Minibinder variants against a Desulfovibrionaceae zinc- or iron-chelating domain-containing protein

The binder covered a surface of helices and adjoining loops, where nonpolar side chains lay among glutamates and lysines. The target was a zinc- or iron-chelating domain-containing protein from Desulfovibrionaceae, possibly a single domain of it. All structures and outcomes here came from computational prediction, and real binding may differ.

Target sequence: MNECKQCGICCRKGGPALHIQDLPLLKEANGLDLTDIVTLRKGELAYDQPEGAVVPLREEILKVKGTGGEWVCKFLAPSSQVCRIYKNRPLECQTLFCGDPDPLLKIYDKDRLSRKDILPEGHPVLEIIEEHDKKCSPEKMAQLAADILKEWDDSQEMQADLREMLIYDKSIRELVVEKSGLPAESMDFFFGRELGRLLSGYGIIATPNGKSFSLRKS

Starting binder, 91 residues: SDDFFKFFLGNPNEDDDSAWDSDDDDDDEETIKMKIEMAKLFIKVLKAMIKELEKKEKKGEISDEERKMKKKLQKNLKELEKDLRELKKKL

Co-folded model of the target and the binder:
């Protein structure tokens, strides 16, 4: 059986997506916790290996975070190139063999873990997550960005709507951190990537400007 | 079997009342309305969390850590209710 050679090449291309079989890693010592996870929400752009293209996600995906906002998996030790959780690595990491992607391709879109699989039914934070998904939908942002780009000079009302989405996203994350006791590092699990970072994939750059955002074409 | 507070029992942020700014005089009317909606939603959530901790306390099942969390949530609830009143005055 082929074994991972711990060369680090795949880890530098991004952390694994999580599947239902990975749920025990969130419940055991020396596994994963929510500060290690980022949610890619439905409608976010992601590279789809079978199609060979960037497409909107049809369902949310939970992934192990990158280091410092980068793609490199956070558990890859920078100097030794060894995975810090190798013994407890997720299913995708166990399935991937150097030079043979076929076993991973068979499982990559099956039994994906979601926030609802981790959070108990009726958990109060679910109401906040649902409202944020409604107000800050990646699909809504994508459509708004496209409409703005078509009519930039005549889109001031739509640009104001986009700024309101960005302000909501920032404000709810700040409120939750301050008032709930959740660590700031877990906001990527609860709410996904910051909306401003997603927006850059659609051709608009948002830069903080006081309490709001300045928008420009990228 | 109920992990209701598993994710909240870490060490919360220190008592810094300024991170979420309800007192920004530069906020336009739409931002104030948005913050009012957020405050109302989160007050409901804090009340639900406190109610669950009160149930555990009545059953004698509350840990010392959960008791400390209850106090912190009660303080945060009072602060957020004050913030809501101040936001409503700006409309």
């Amino acid at each position: 059986m082929n074994e991972c050679k711990q060369c680090g090449i795949c880890c530098r291309k991004g952390g694994p997506a999580l599947h239902i079989q990975d749920l025990p890693l969130l419940k055991e010592a020396n596994g994963l916790d929510l500060t290690d996870i980022v949610t890619l929400r439905k409608g976010e752009l992601a590279y789809d290996q079978p199609e060979g293209a960037v497409v909107p996600l049809r369902e949310e995906i939970l992934k192990v975070k990158g280091t410092g906002g980068e793609w490199v998996c956070k558990f890859l030790a920078p100097s030794s190139q060894v995975c810090r959780i190798y013994k407890n690595r997720p299913l995708e990491c166990q399935t991937l063999f150097c030079g043979d992607p076929d076993p991973l391709l068979k499982i990559y879109d099956k039994d994906r873990l979601s926030r609802k699989d981790i959070l108990p039914e009726g958990h109060p934070v679910l109401e906040i997550i649902e409202e944020h998904d409604k107000k800050c939908s990646p699909e809504k942002m994508a459509q708004l960005a496209a409409d703005i780009l078509k009519e930039w000079d005549d889109s001031q009302e739509m640009q104001a709507d986009l700024r309101e989405m960005l302000i909501y996203d920032k404000s709810i994350r700040e409120l939750v951190v301050e008032k709930s006791g959740l660590p700031a590092e877990s906001m990527d699990f609860f709410f996904g990537r910051e909306l401003g970072r997603l927006l850059s994939g659609y051709g608009i750059i948002a830069t903080p400007n006081g309490k709001s955002f300045s928008l420009r074409k990228s | 079997s109920d992990d209701f507070f598993k994710f909240f029992l870490g060490n919360p942020n220190e008592d810094d009342d300024s991170a979420w700014d309800s007192d920004d005089d530069d906020d336009d009317e739409e931002t104030i309305k948005m913050k009012i909606e957020m405050a109302k939603l989160f007050i409901k959530v804090l009340k639900a969390m406190i109610k669950e901790l009160e149930k555990k306390e009545k059953k004698g099942e509350i840990s010392d850590e959960e008791r400390k969390m209850k106090k912190k949530l009660q303080k945060n609830l009072k602060e957020l209710e004050k913030d809501l009143r101040e936001l409503k005055k700006k409309l």

Each variant was made from the best design so far, initially this binder, and compared with it.

The predicted effect of p.Leu41Lys + p.Phe42Tyr + p.Val45Arg was strongly negative. In the binder's second helix, Leu41, Phe42 and Val45 had all rested against target Ile128, with Phe42 also reaching Leu175, Val176, Lys179 and Ser180. The variant could not be placed reliably. Bringing charges and a hydroxyl into this largely nonpolar patch was probably costly.

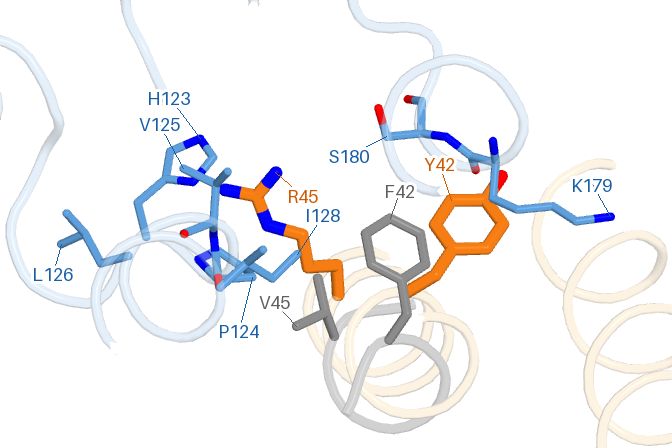
Changes p.Phe42Tyr and p.Val45Arg overlaid on the earlier pose near target Pro124, Ile128 and Lys179, with old side chains gray, new ones orange and target residues blue. Throughout, dashed lines are the polar contacts of just the one model drawn; the text counts only contacts that most of the models share.

The variant p.Phe8Glu + p.Glu37Gln + p.Glu79Gln underperformed in silico. Binder Phe8, in the first helix, had lain against target Ser180 and Leu182, whereas glutamate found no lasting partner. The glutamines gave up salt bridges from the second and third helices to target Lys135 and Lys179, and the pose moved. These losses may have outweighed relieving the repulsion between binder Glu37 and target Glu131.

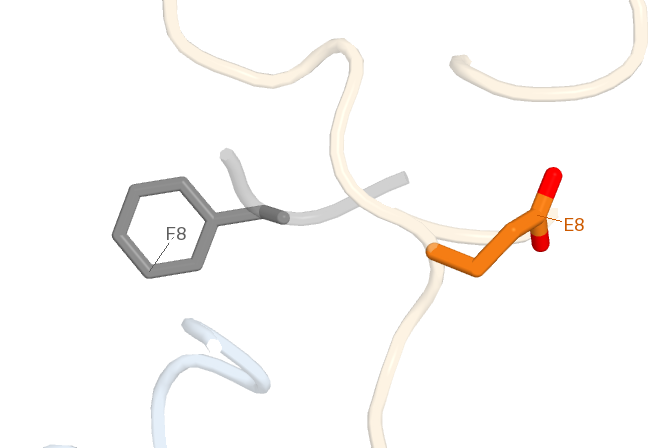
Change p.Phe8Glu, with the old binder overlaid on the new pose and no target residue near enough to draw.

For p.Pro12Ser + p.Ser18Lys + p.Asn76Glu, the result was computed to be unfavorable. In the binder's long loop, Ser12 lost proline's contact with target Gly181, while Lys18 settled against target Glu178. In its third helix, Glu76 traded a hydrogen bond to the backbone of target Lys179 for a salt bridge with that residue. The new charge pairing apparently did not cover the losses.

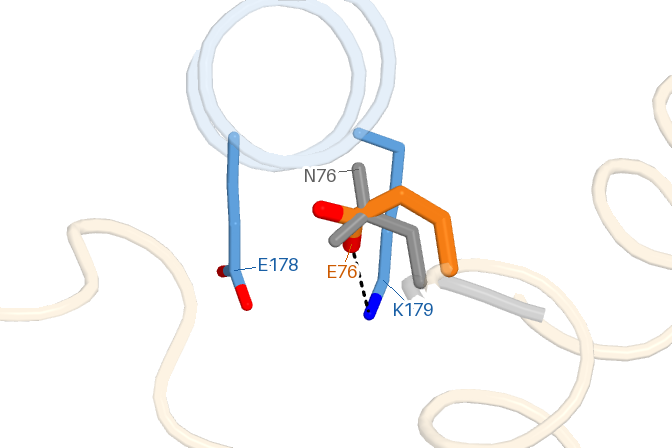
Change p.Asn76Glu beside target Glu178 and Lys179.

With p.Phe7Leu + p.Leu41Val + p.Phe42Tyr, the predicted effect was sharply negative. Binder Phe7, in the first helix, had touched target Leu34 and Leu119, but no dependable pose remained for judging its replacement. As in the first variant, Leu41 was lost and Tyr42 introduced together, so either could have disturbed the packing around target Ile128.

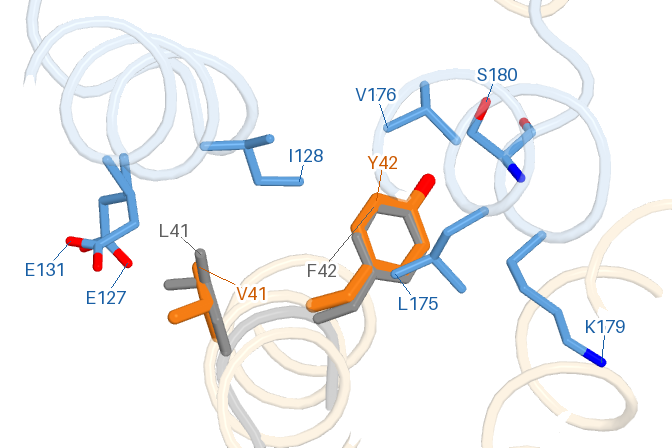
Changes p.Phe42Tyr and p.Leu41Val near target Ile128, Glu131, Leu175 and Val176.

The pair p.Phe7Trp + p.Glu30Asp was computed to be neutral. The binder's larger ring kept target Leu34 and Leu119 and added Ile118, while the shorter Asp30, in the second helix, no longer sat near the like charge of target Glu164. Neither apparent gain registered, and the starting design was kept.

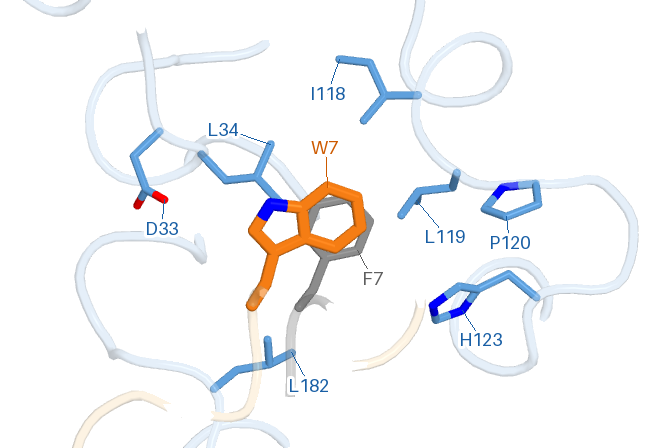
Change p.Phe7Trp beside target Leu34, Ile118 and Leu119.

The combination p.Trp20Ile + p.Asp21Tyr + p.Met34Tyr underperformed badly in silico. In the binder's loop, Trp20 had covered target Ser171, Glu174 and Leu175, and Asp21 had only grazed Lys211. Binder Met34, in the second helix, had met target Ile167 and Tyr168. No trustworthy pose emerged, perhaps because isoleucine covered less than tryptophan or because tyrosine fitted poorly in place of flexible methionine.

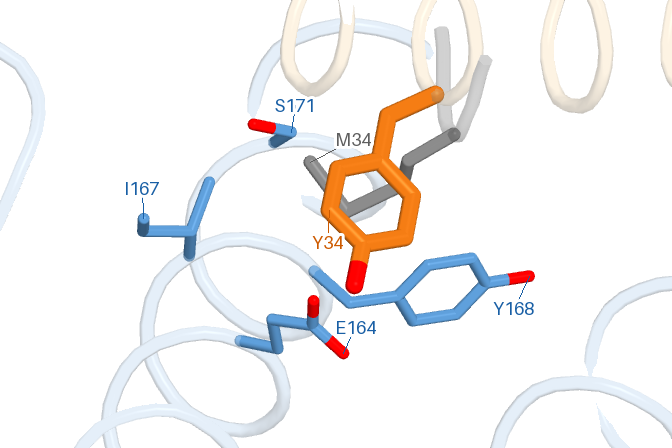
Change p.Met34Tyr near target Ile167 and Tyr168.

For p.Asn13Leu + p.Asp17Asn + p.Phe42Leu, the predicted effect was positive. In the binder's loop, Asn13 and Asp17 had only brushed target Glu178. Leu13 now lay against target Ser180 and Gly181, while Asn17 made no persistent contact. Binder Leu42 retained target Leu175, Val176 and Lys179, and the first helix gained contacts with target Leu26, Leu34 and Phe190. Added nonpolar packing may have helped, though no change was tested alone. This became the best design so far.

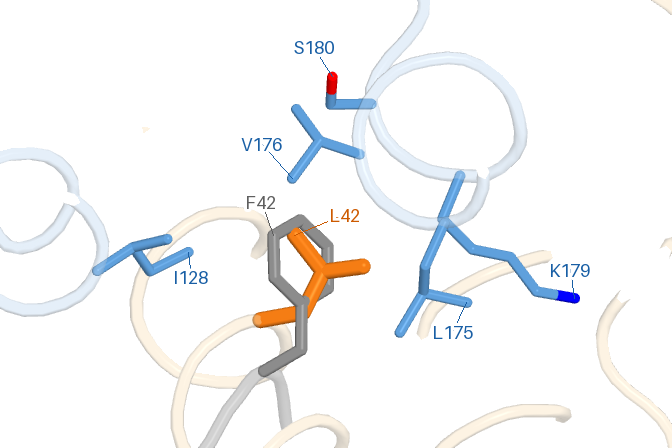
Change p.Phe42Leu among target Ile128, Leu175, Val176 and Lys179.

The variant p.Asp24Thr + p.Met34Asp + p.Leu46Phe was computed to be highly unfavorable. Thr24, in the binder's loop, lost the salt bridge to target Lys211. Binder Asp34 paired with target Lys135 but put a charge against Tyr168 and near Glu164. In the second helix, Phe46 touched target Lys179 and Ser180 just as leucine had, while the first helix lost its recent gains. Both the broken salt bridge and the misplaced acid were plausible causes.

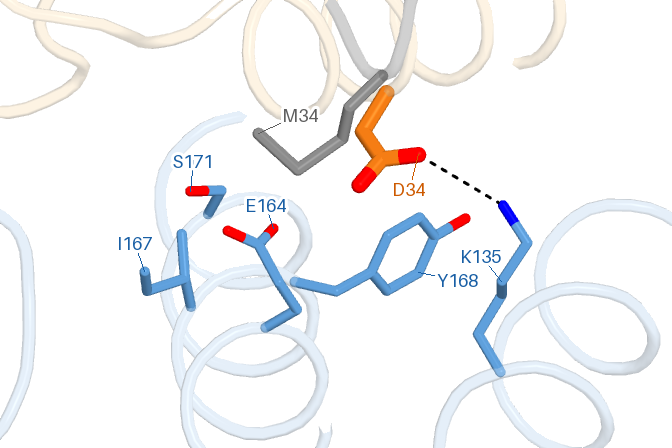
Change p.Met34Asp near target Lys135, Glu164 and Tyr168.

The pair p.Phe4Met + p.Leu42Met outperformed the best design so far in silico. In the binder's first helix, Met4 kept target Pro120 and His123 and added Leu119. Binder Met42 held Leu42's partners and reached target Ser180, and the backbone of binder Trp20 gained a hydrogen bond to target Glu178. Flexible methionines may have fitted the surface more closely, although the first helix lost contacts with target Leu26, Leu34 and Phe190. Both changes were carried forward.

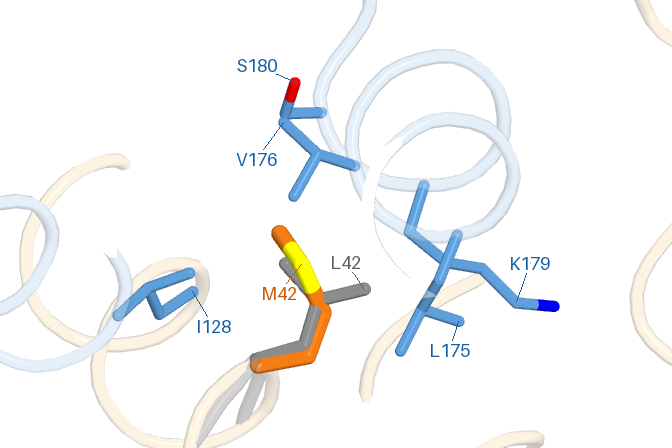
Change p.Leu42Met among target Leu175, Val176, Lys179 and Ser180.

With p.Phe7Val + p.Asn17Ser + p.Ala19Lys, the prediction was essentially unchanged. Binder Val7 touched target Asp33 instead of Leu34, and Ser17 made no lasting contact. Lys19, in the binder's loop, lost alanine's contact with target Glu174 and its backbone hydrogen bond to Glu178. These contacts seemed dispensable, but the changes were not adopted.

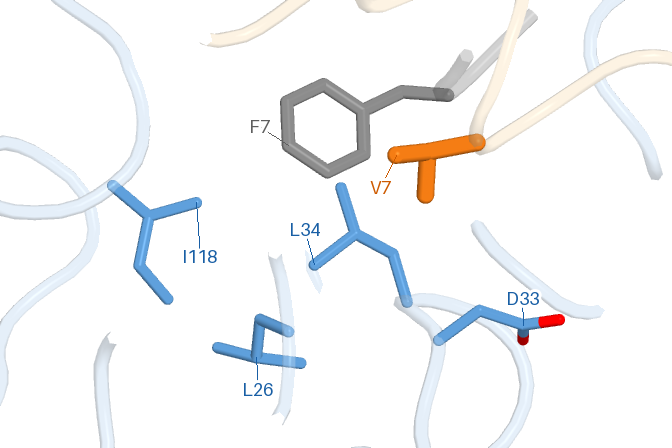
Change p.Phe7Val near target Asp33 and Leu34.

The predicted effect of p.Ala19Lys + p.Met38Gln + p.Leu46His was negative. Met38, in the binder's second helix, had nestled against target Tyr168, Ser171 and Ile172. Glutamine kept those neighbors and hydrogen-bonded to Ser171 and the Tyr168 backbone, while binder His46 replaced packing on target Lys179 with a bond to its backbone. The pose shifted. Since Lys19 had just been tolerated, the likelier cost was making nonpolar positions polar, despite the new hydrogen bonds.

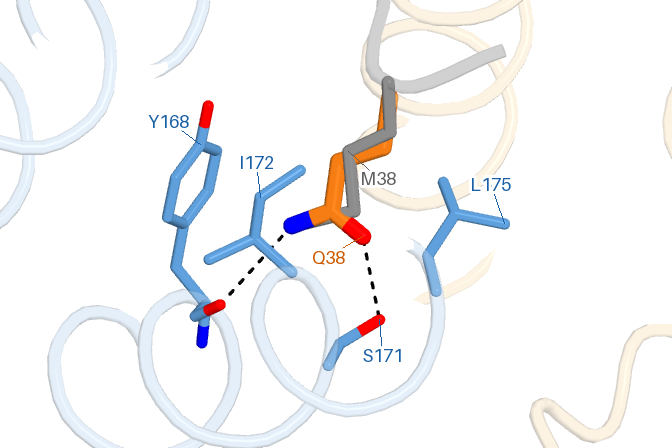
Change p.Met38Gln beside target Tyr168, Ser171 and Ile172.

In silico, p.Asp2Gly + p.Met38Val + p.Met49Arg underperformed by a wide margin. Binder position 2 had only marginal contacts before and after. Binder Val38 kept target Tyr168 and Ile172 but exchanged Ser171 for Leu175, and Arg49, further along that helix, bonded to the backbone of target Ser180, where methionine had packed. The binder moved, and its Met4 left target Leu119, Pro120 and His123. A short, branched side chain or a new charge may have upset the seating of the helix.

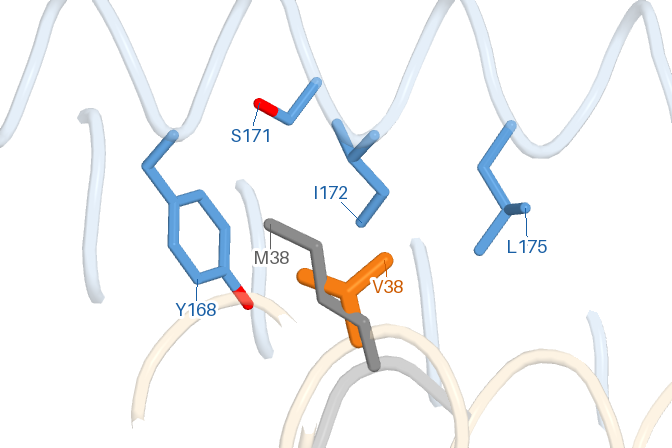
Change p.Met38Val near target Tyr168, Ile172 and Leu175.

The pair p.Asp24Asn + p.Leu46Phe was computed to be very unfavorable. Binder Asn24 lost the salt bridge to target Lys211. Binder Phe46 still touched target Lys179, but nearby Met42 no longer did. Losing Asp24 and gaining Phe46 had again coincided with a large drop, this time with Met34 intact, leaving the lost charge and the extra bulk both suspect.

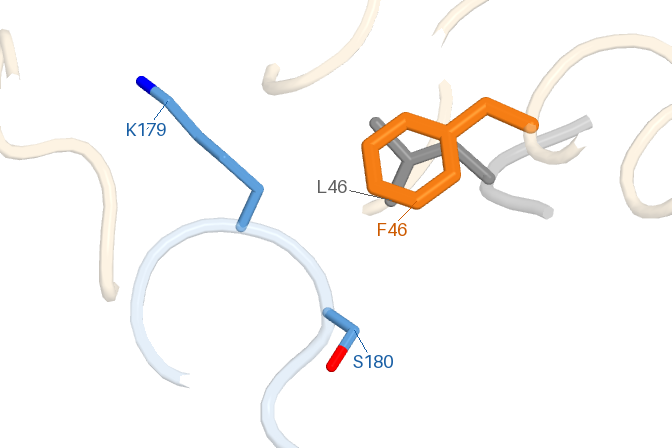
Change p.Leu46Phe beside target Lys179 and Ser180.

The predicted effect of p.Asn17Ser + p.Glu54Gln was negligible. Binder position 17 lost only a glancing contact with target Glu178, and position 54, in the second helix, stayed clear of the target. Neither appeared to support the interface, and the best design so far stood.

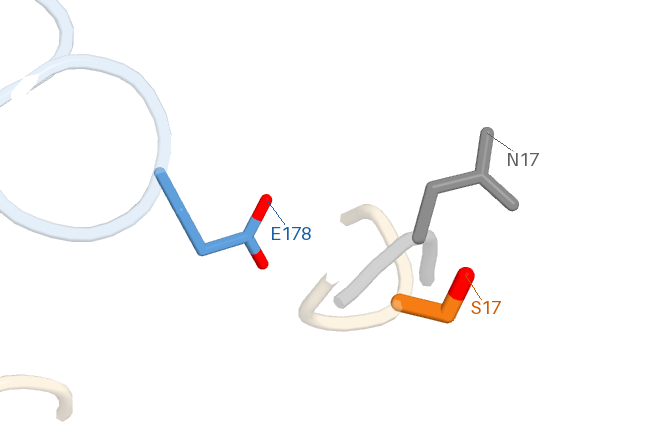
Change p.Asn17Ser near target Glu178.

The variant p.Val45Asp + p.Ala48Asp + p.Glu52Tyr underperformed in silico. In the binder's second helix, Val45 had packed against target Pro124, Val125 and Ile128, and Ala48 against Pro124. Both aspartates stayed on this patch, with Asp45 bonding to the Val125 backbone, while binder Tyr52 lost glutamate's hydrogen bond to target His123. The pose changed, plausibly because charged groups are costly to shield from water against nonpolar residues.

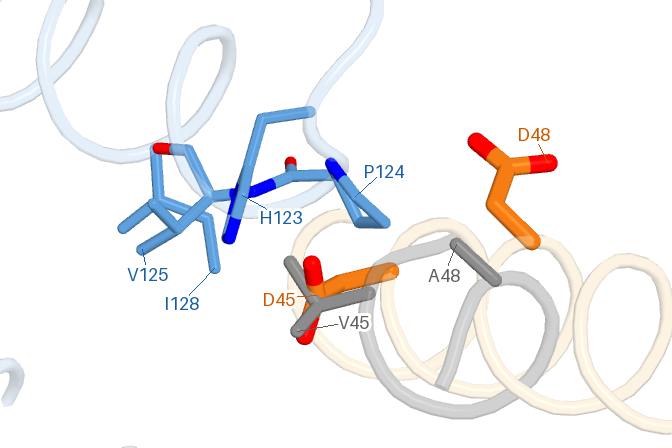
Changes p.Val45Asp and p.Ala48Asp beside target Pro124, Val125 and Ile128.

The best design overall carried p.Phe4Met + p.Asn13Leu + p.Asp17Asn + p.Phe42Met. It outperformed the start in silico, and its interface was predicted with confidence.

Final binder sequence: SDDMFKFFLGNPLEDDNSAWDSDDDDDDEETIKMKIEMAKLMIKVLKAMIKELEKKEKKGEISDEERKMKKKLQKNLKELEKDLRELKKKL

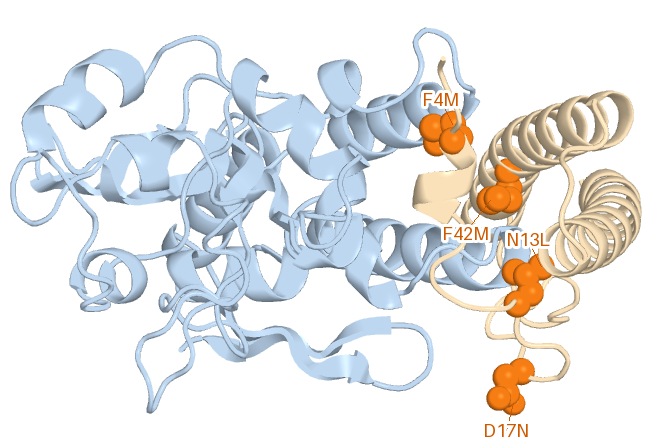
The final complex, with the target pale blue, the binder pale orange and side chains that differ from the start as orange spheres.

Because changes always came in groups, the lessons for single positions remained inferences. The predictions favored a nonpolar face on the binder's second helix: Met34 and Met38 at target Tyr168 and Ile172, Leu41, Val45 and Ala48 along target Pro124 to Ile128, and Leu46 and Met49 at target Lys179 and Ser180. At binder position 42, facing target Leu175 and Val176, they favored methionine or leucine. Around this core, they favored binder Met4 at target Leu119 to His123, Phe8 at target Leu182, Leu13 at target Gly181 and Trp20 at target Leu175. The polar contacts worth keeping appeared to be binder Asp24 with target Lys211 and binder Asn76 with the target Lys179 backbone. Binder positions 7, 17, 19, 30 and 54 tolerated some variation. The predictions disfavored variants with Tyr42, with Phe46, or with charged or polar groups on the nonpolar face, even when those groups made new hydrogen bonds or salt bridges.